The site on this target, a cytochrome c domain-containing protein from Alphaproteobacteria, poses a problem of mixed chemistry. Greasy side chains on its helices sit among polar ones, while its glycine-rich loop offers backbone atoms as well as side chains. A binder must bury the nonpolar surface without stranding the polar groups. All structures and binding outcomes here are computer predictions, with none measured.

Target sequence: MMDKLRSFVVLAAVALGAGAVEAQEFPEGEKIYQKVCRNCHGPKARGVGSFPKLVGFSAEYLADRLKQYRAGETVGPNSALMKPVSVKLSDEEIQDLAGYVANTFP

Starting binder, a nanobody: QVQLQESGGGLVQAGGSLRLSCAASGSTSGITMMGWYRQAPGKQRELVAVITDAFIFYADSVKGRFTISRDNAKNTVYLQMDSLRPEDTAVYYCNALNLDDESEQYWGQGTQVTVSS

Predicted structure:
């Protein structure tokens, strides 16, 4: 008389939370920043001399400014340099770059 | 510290050519950008050309007439200026950005370029 249980409905439980992927939210933005942008804005985005800081800006502000530069607008003494940097960026790259900068250098 | 020394300025007639050089010395391993600015009498200093590992830039007013280049072994940047016009008359300043410790912007003392009509 042995009933075993079986009810192991172990169900499921598997929800092992799994998010083992927290390494970077903005991998393409980081790549672009480290290869291109840091040459003038610095490794910590604090600016260098007449090249402005990027710390303390929202991702929306940074993305909008990158779109302005891609369109050829200028707003300051060195901002014409931003056209060759930005003209090849897709909208998705701009969003990832702006997100990277805003979240890495708050 | 970095020191920048410009050379190659002078007087030239319109349509002529000059080649500017800027040699960097001192602690140069962190230099990521070199470039040329110019300032005409009574005007604000304006960007002329920039060279980095990632790109080259020219101001619209000099595009097609000026060429920036560099010799990394000598830490020297050059500005070849062709088809010179009187409006190119200015003091030309070399500029470098150094991202080692304390990130700094360095300027040379300037070299005069005068283009007579």
């Amino acid at each position: 008389m042995m009933d075993k249980l079986r009810s192991f409905v172990v169900l499921a439980a598997v929800a092992l939370g799994a998010g083992a992927v927290e390494a970077q939210e903005f991998p393409e933005g980081e790549k672009i920043y480290q290869k291109v942008c840091r040459n003038c804005h610095g490794p910590k985005a604090r600016g260098v001399g007449s090249f402005p800081k990027l710390v303390g800006f929202s991702a929306e502000y940074l993305a909008d400014r990158l779109k302005q530069y891609r369109a050829g607008e200028t707003v300051g003494p060195n901002s014409a340099l931003m056209k060759p940097v930005s003209v090849k960026l897709s909208d998705e790259e701009i969003q990832d770059l702006a997100g990277y900068v805003a979240n890495t250098f708050p | 510290q970095v020191q920048l020394q410009e050379s190659g300025g002078g007087l030239v007639q319109a349509g002529g050519s000059l080649r500017l050089s800027c040699a960097a010395s001192g602690s140069t391993s962190g230099i990521t950008m070199m470039g040329w600015y110019r300032q005409a009498p009574g005007k604000q200093r304006e960007l002329v050309a920039v060279i980095t590992d990632a790109f080259i830039f020219y101001a619209d007013s000099v595009k097609g007439r000026f060429t920036i280049s560099r010799d990394n072994a000598k830490n020297t940047v050059y500005l070849q200026m062709d088809s010179l016009r009187p409006e190119d008359t200015a003091v030309y300043y070399c500029n470098a950005l150094n991202l080692d410790d304390e990130s700094e912007q360095y300027w040379g003392q300037g070299t005069q370029v005068t283009v007579s009509s």

Numbering is sequential along each chain, with no antibody scheme. The binder's CDR1 meets target Asn39, Cys40 and Phe51, its CDR2 and framework mostly cover the helix around target Leu81, and its CDR3 lies along the loop around target Val48. Every mutation is in the binder, and each mutant is built from and compared with the current lead, initially the starting design.

Say we engineer p.Ala54Phe and p.Gln105Glu into the binder. Is the prediction gain, loss or no real change in binding?

Result: Gain, and this mutant becomes the current lead. In CDR2, Phe54 touches target Lys35 and Asn39, whereas alanine touched Val36. In CDR3, Glu105 retains glutamine's contact with target Gly49 and its hydrogen bonds to the Ser50 side chain and backbone. A carboxylate may accept these bonds better, but either mutation could be responsible.

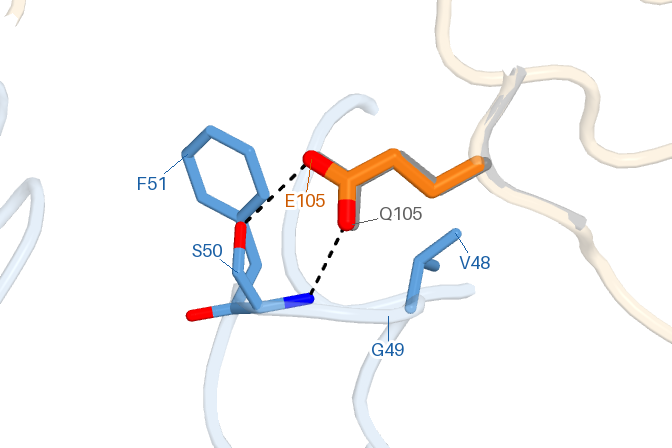
The p.Gln105Glu mutation beside target Gly49 and Ser50, with the old side chain gray, the new one orange and target residues blue. These views use one predicted model apiece and draw its polar contacts as dashes; a bond that most other predictions lack is treated as absent in the text.

Might a mutant with p.Thr32Leu, p.Phe54Leu, p.Phe55Tyr and p.Glu105Tyr be expected to bind more poorly?

Result: Yes, far more poorly, and the model cannot place it reliably. Leucine lacks the hydroxyl of Thr32, which hydrogen-bonds to the target Asn39 backbone, and tyrosine replaces the carboxylate facing target Ser50. Losing these polar anchors is one plausible cause.

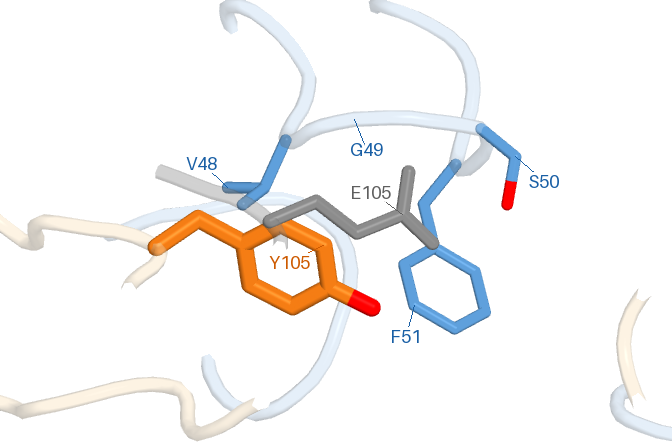
The p.Glu105Tyr mutation near target Gly49, Ser50 and Phe51.

Do p.Met33Leu and p.Tyr58Asn weaken the predicted interaction?

Result: No, it is essentially unaffected, so the lead stays. In CDR1, Leu33 keeps methionine's contact with target Phe51 but loses Cys40. Binder position 58 has no consistent partner either way.

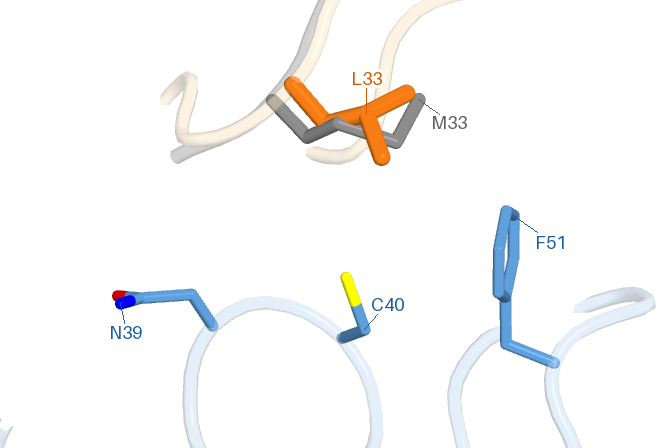
The p.Met33Leu mutation near target Cys40 and Phe51.

Are p.Phe57Leu and p.Ser103Met together predicted to be favourable or unfavourable for binding?

Result: Unfavourable. Leu57 in CDR2 still meets target Ala80, Leu81 and Pro84, though perhaps less fully than a ring. Met103 in CDR3 reaches beyond target Val48 to Asn39, Cys40 and Gly42, while binder Leu97 loses Val48 and Glu105 trades Gly49 for it. The longer side chain may displace its neighbours.

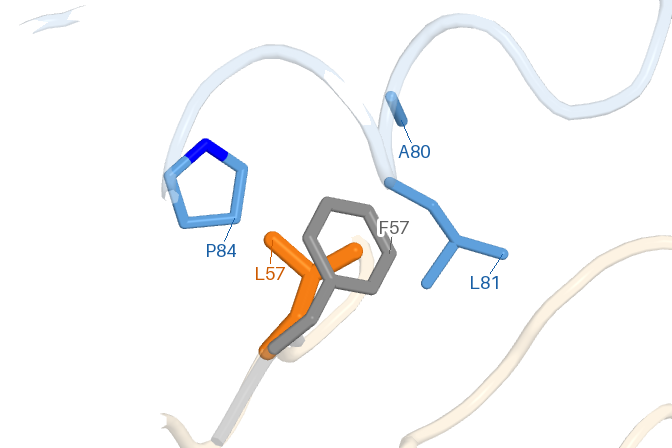
The p.Phe57Leu mutation against target Ala80, Leu81 and Pro84.

Suppose we introduce p.Leu99Tyr and p.Glu104Ile in CDR3. Does predicted binding rise, fall or hold?

Result: It falls. Leu99 touched only target Asn39, whereas tyrosine spreads over Cys40 to Pro43, Gly47 and Val48, hydrogen-bonding to the Cys40 backbone. Ile104 settles against target Val48, which glutamate only grazed. However, binder Glu105 loses Gly49 and its bond to the Ser50 backbone, and binder Phe55 loses Pro84, which may outweigh the gains.

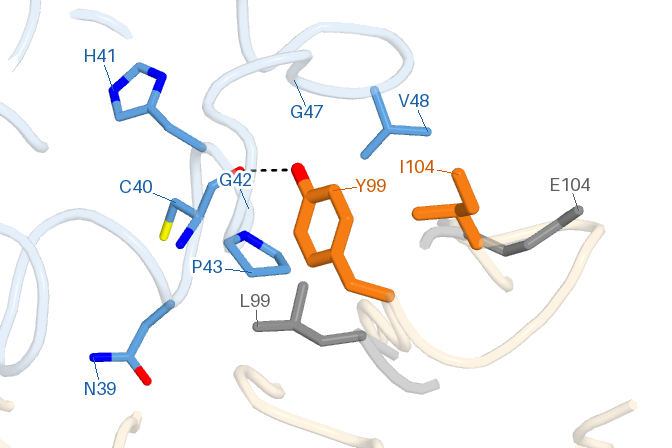
The p.Leu99Tyr and p.Glu104Ile mutations beside target Cys40, Pro43 and Val48.

Should we expect poorer binding from p.Asp53Pro, p.Phe55Leu, p.Leu99Phe and p.Ser103Pro?

Result: No, it should bind better, and all four carry forward. Phe99 leaves target Asn39 to cover Cys40, His41, Gly42, Pro43 and Val48, a shallow-sided stretch that plausibly suits a flat ring. Leu55 keeps target Pro84 and Val85, and Pro103 keeps Val48. Pro53 brushes target Asn39, which binder Thr52 now contacts. The prolines may also stiffen their loops, but no mutation is tested alone.

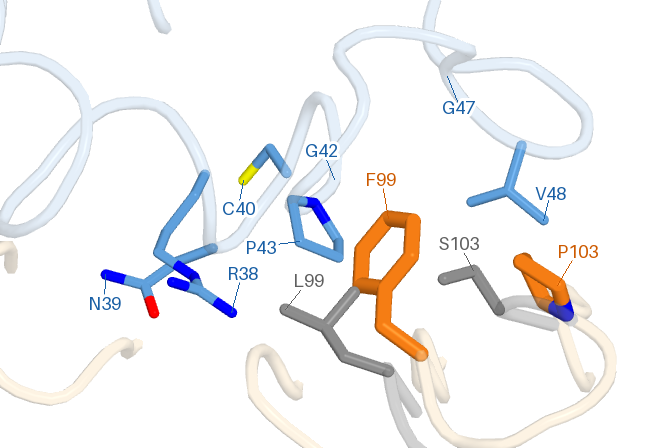
The p.Leu99Phe and p.Ser103Pro mutations near target Cys40, Pro43 and Val48.

Is the modelled interaction weakened by p.Thr32Ile and p.Leu97Gly?

Result: Yes, greatly, with no dependable bound arrangement. Glycine removes the CDR3 side chain lying against target Cys40, Val48 and Phe51, probably leaving a cavity. Isoleucine resembles threonine in shape but has no hydroxyl to offer target Asn39.

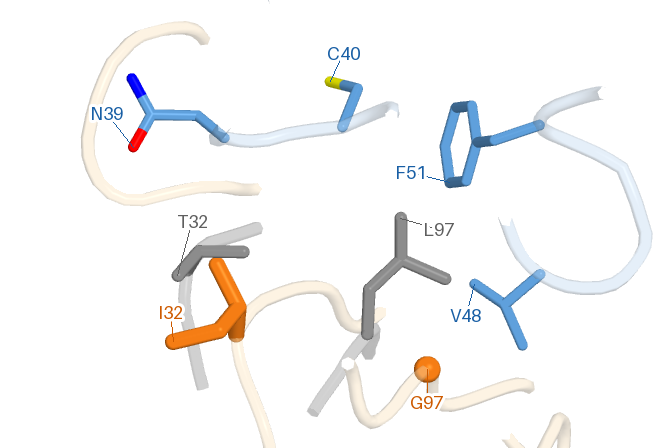
The p.Leu97Gly and p.Thr32Ile mutations near target Asn39, Cys40 and Phe51.

How would you call the prediction for p.Val50Gly, p.Leu55Tyr, p.Phe57Leu and p.Phe99Lys: favourable or unfavourable?

Result: Strongly unfavourable, and the binder's placement is uncertain. Binder positions 50 and 57 both give up bulk that lay against target Leu81, while 55 gains a polar ring and 99 swaps its ring for a charge. Nonpolar packing probably suffers on both helix and loop.

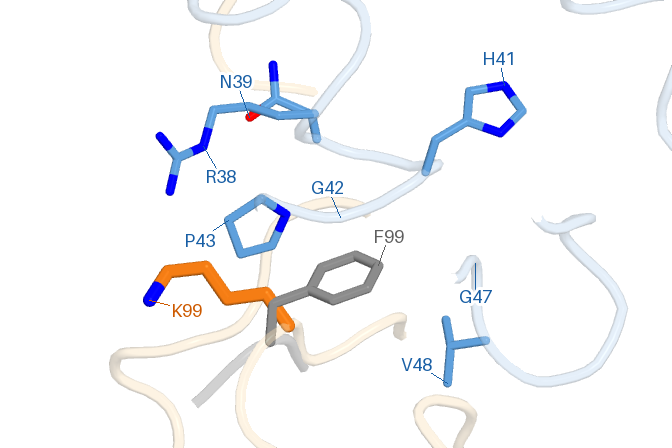
The p.Phe99Lys mutation, laid onto the earlier design's pose, near target His41, Pro43 and Val48.

Say we make p.Phe99Tyr and p.Glu104Met. Does the model give gain, loss or no real change in binding?

Result: No real change, and the lead keeps Phe99. Tyrosine preserves the ring's contacts, adds target Gly47 and hydrogen-bonds to the Cys40 and Val48 backbones. Met104 skims target Val48 as glutamate did, and binder Leu97 loses that contact. The new bonds may merely repay the cost of taking a hydroxyl out of water.

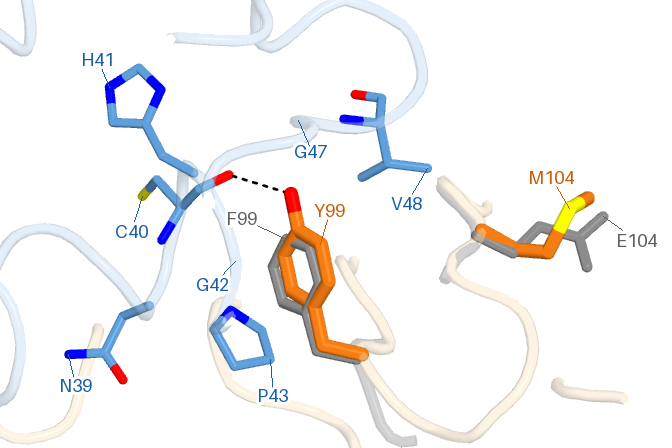
The p.Phe99Tyr and p.Glu104Met mutations beside target Cys40, Gly47 and Val48.

Might p.Phe54Leu, p.Leu55Tyr, p.Pro103Ile and p.Glu104Tyr lower the expected affinity?

Result: Yes, sharply. Leu54 adds target Val36 to Lys35, Tyr55 adds a hydrogen bond to the target Leu81 backbone, and Ile103 adds target Cys40 and Gly42. Tyr104 remains marginal, and binder Glu105 loses target Gly49. These contacts, mostly gains, do not explain the drop.

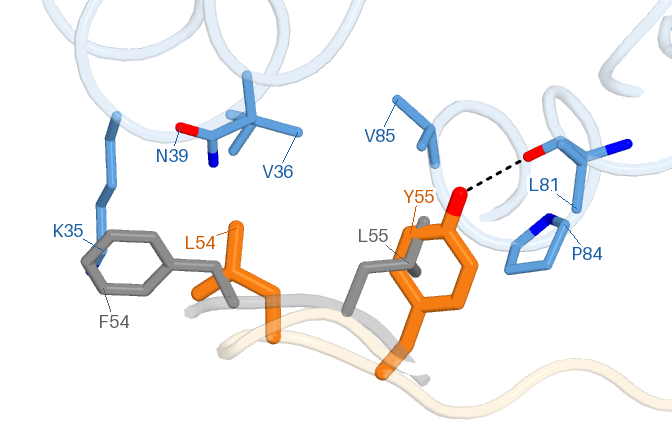
The p.Leu55Tyr and p.Phe54Leu mutations near target Lys35, Val36, Leu81 and Pro84.

Do p.Leu55Tyr and p.Leu97Tyr loosen the predicted interaction?

Result: Yes, severely, and no trustworthy complex emerges. The leucines lay against nonpolar patches, target Pro84 and Val85 for position 55, and target Cys40, Val48 and Phe51 for position 97. Tyrosine may be too large or too polar at either.

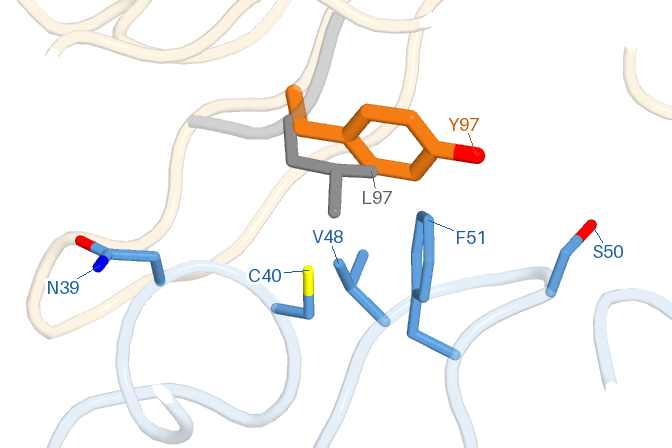
The p.Leu97Tyr mutation near target Cys40, Val48 and Phe51.

Is the pair p.Met33Val and p.Phe99Asn favourable or unfavourable for computed binding?

Result: Very unfavourable. The shorter Val33 touches target Asn39 and Cys40 but misses Phe51. Asn99 only brushes target Arg38, Asn39 and Pro43, giving up the ring's broad cover. Binder Thr32 and Thr52 also lose target Asn39, hydrogen bond included, suggesting that the damage spreads.

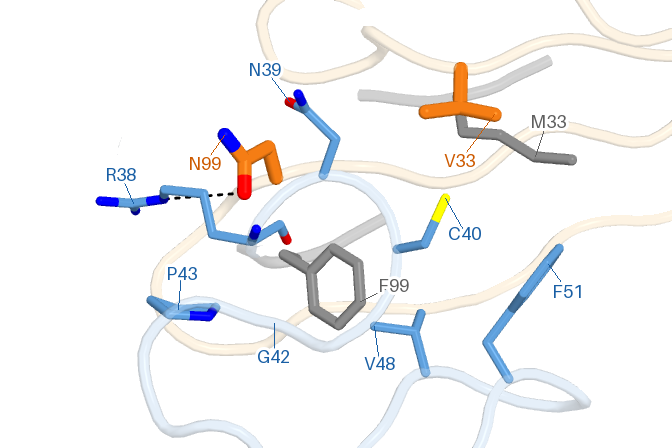
The p.Phe99Asn and p.Met33Val mutations near target Asn39, Cys40, Pro43 and Phe51.

Suppose we build in p.Phe54Ala and p.Phe57Tyr. Is predicted binding stronger, weaker or much the same?

Result: Stronger, making this the current lead. Ala54 returns from target Lys35 to Val36, and Tyr57 keeps target Ala80, Leu81 and Pro84, although binder Leu55 loses Val85. The contacts offer no clear reason for the gain. They do show that binder position 54 can manage without a ring in this setting.

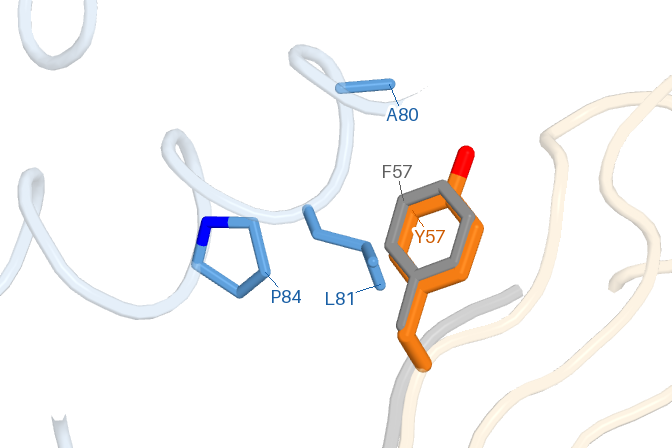
The p.Phe57Tyr mutation against target Ala80, Leu81 and Pro84.

Would a mutant with p.Leu97Phe and p.Phe99Lys be expected to bind less well?

Result: Yes, much less well, and the model settles on no convincing fit. A rigid ring at binder position 97 may crowd target Cys40, Val48 and Phe51, while lysine at 99 puts a charge where a ring covered the target loop.

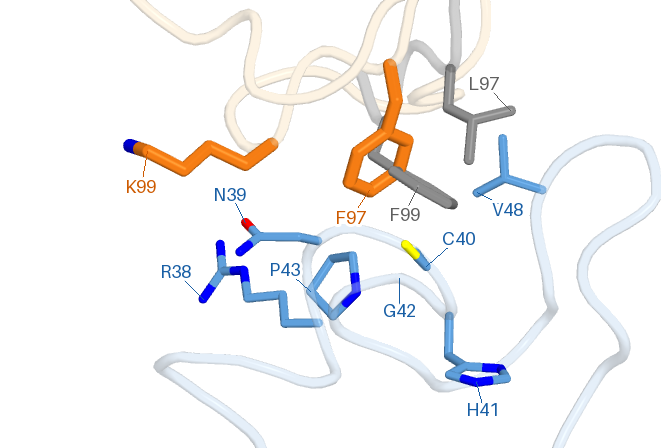
The p.Leu97Phe and p.Phe99Lys mutations near target Cys40, Pro43 and Val48.

Does the modelled interaction weaken with p.Val50Trp and p.Leu97Val?

Result: Yes, by a wide margin. Valine at 50 rested on target Leu81, but tryptophan only skims Leu81, Pro84 and Val85. Val97 keeps target Val48 and Phe51 but falls short of Cys40. Framework Tyr37 of the binder loses its hydrogen bond to target Asn78, perhaps because tryptophan props the surfaces apart.

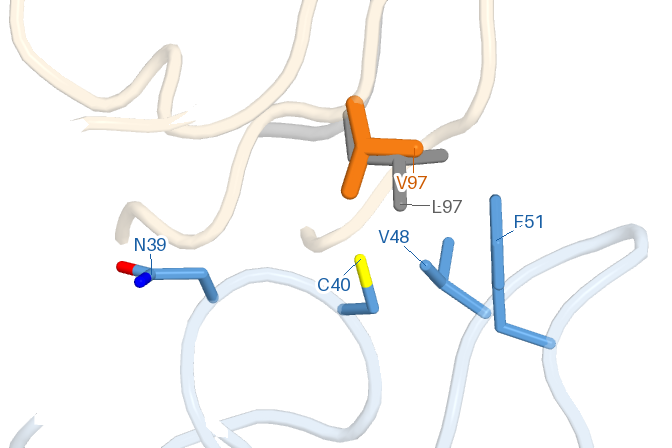
The p.Leu97Val mutation near target Cys40, Val48 and Phe51.

Are p.Val50Tyr and p.Leu97Gln favourable or unfavourable for predicted binding?

Result: Highly unfavourable, with no reliable position for the binder. Tyrosine may overfill the space beside target Leu81, and glutamine brings a polar amide to the greasy patch around target Phe51.

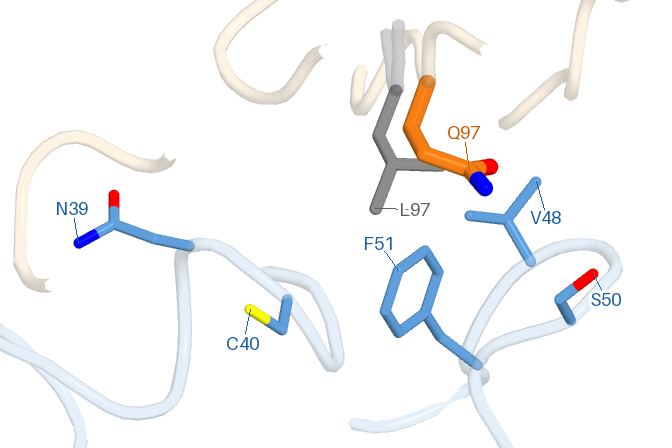
The p.Leu97Gln mutation near target Cys40, Val48 and Phe51.

Say we combine p.Tyr57Val, p.Phe99Asn, p.Pro103Trp and p.Glu104Ile. Gain, loss or no real change in computed binding?

Result: A large loss. Val57 no longer reaches target Ala80, Asn99 just grazes target Pro43, and Ile104 stays peripheral. Trp103 covers much of the vacated target loop and hydrogen-bonds to the Cys40 backbone, apparently without compensating. Binder Tyr37 also loses its bond to target Asn78, while binder Thr32 and Met33 lose packing on target Asn39 and Cys40 respectively.

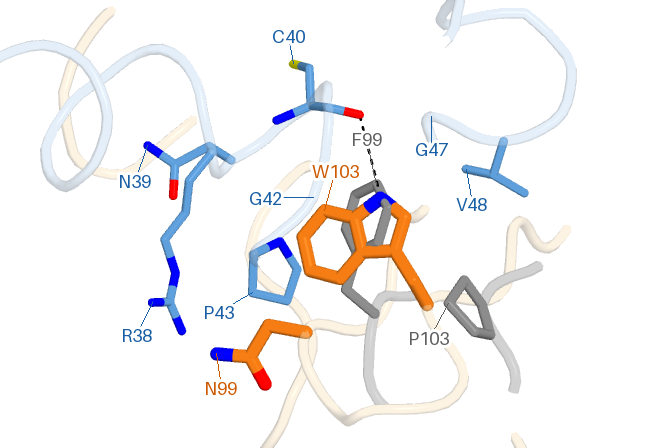
The p.Pro103Trp and p.Phe99Asn mutations near target Cys40, Pro43 and Val48.

Might p.Pro53Val and p.Phe99Val be expected to give poorer binding?

Result: Yes, poorer binding is expected. Val53, like proline, hardly meets the target. Val99 retains target Gly42 and Pro43 but loses Cys40, His41 and Val48, suggesting that this position needs reach as well as nonpolar character.

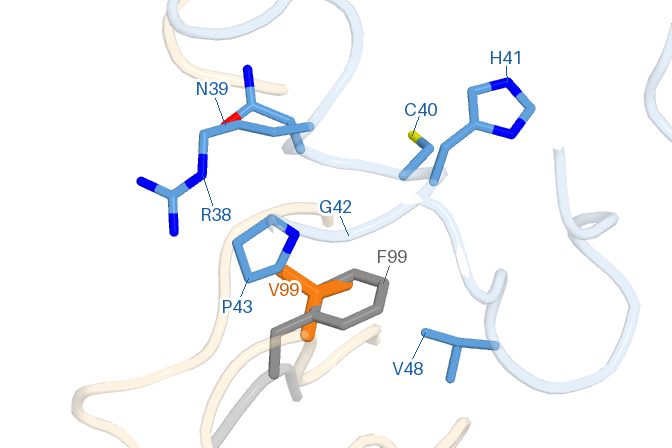
The p.Phe99Val mutation near target Gly42, Pro43 and Val48.

Do p.Pro53Thr, p.Ala54Val, p.Leu97Trp and p.Glu104Tyr weaken the predicted interaction?

Result: Yes, drastically, and the modelled complex is too uncertain to read. Tryptophan may not fit leucine's place against target Cys40, Val48 and Phe51, though the other three mutations could contribute.

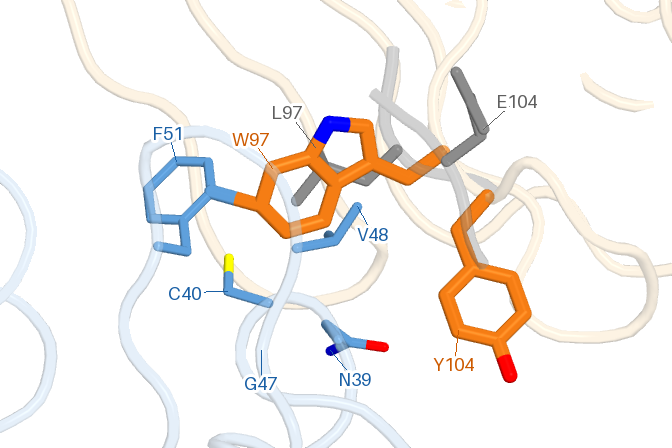
The p.Leu97Trp and p.Glu104Tyr mutations near target Cys40, Val48 and Phe51.

The best design overall is the lead that acquired Tyr57. It differs from the start by p.Asp53Pro, p.Phe55Leu, p.Phe57Tyr, p.Leu99Phe, p.Ser103Pro and p.Gln105Glu, and it is predicted to bind far better, with a confidently modelled interface.

Final binder: QVQLQESGGGLVQAGGSLRLSCAASGSTSGITMMGWYRQAPGKQRELVAVITPALIYYADSVKGRFTISRDNAKNTVYLQMDSLRPEDTAVYYCNALNFDDEPEEYWGQGTQVTVSS

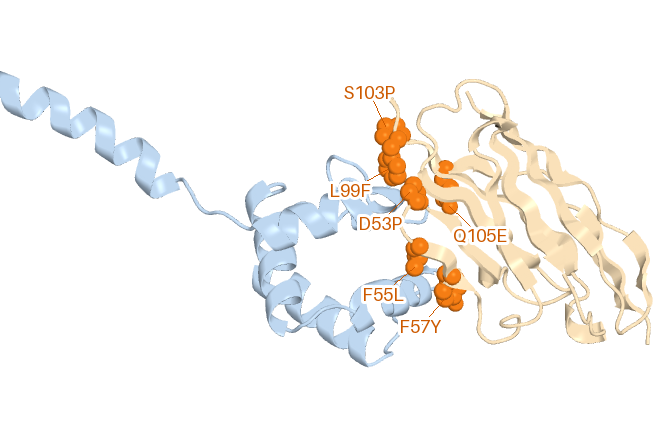
The whole final complex, with the target pale blue, the binder pale orange and side chains that differ from the start as orange spheres.

What does this target want from a binder? Since the mutations all came in groups, each preference is an inference. On the target's loop, the predictions favour leucine at binder position 97 against Cys40, Val48 and Phe51, with methionine or leucine at 33 reaching Phe51. They favour an aromatic ring at 99 across Cys40 to Pro43, and a compact proline at 103 by Val48. On the helix around target Leu81, they favour valine at binder position 50, leucine at 55 and a ring at 57. Three binder residues supply the hydrogen bonds: Thr32 to target Asn39, Tyr37 to target Asn78, and Glu105 to target Ser50.

The predictions argue against replacing binder Leu97, Val50 or Thr32, and against tyrosine at 55, small or charged residues at 99 and bulky ones at 103. Above all, they favour keeping the existing packing and hydrogen bonds intact over adding contacts at their expense.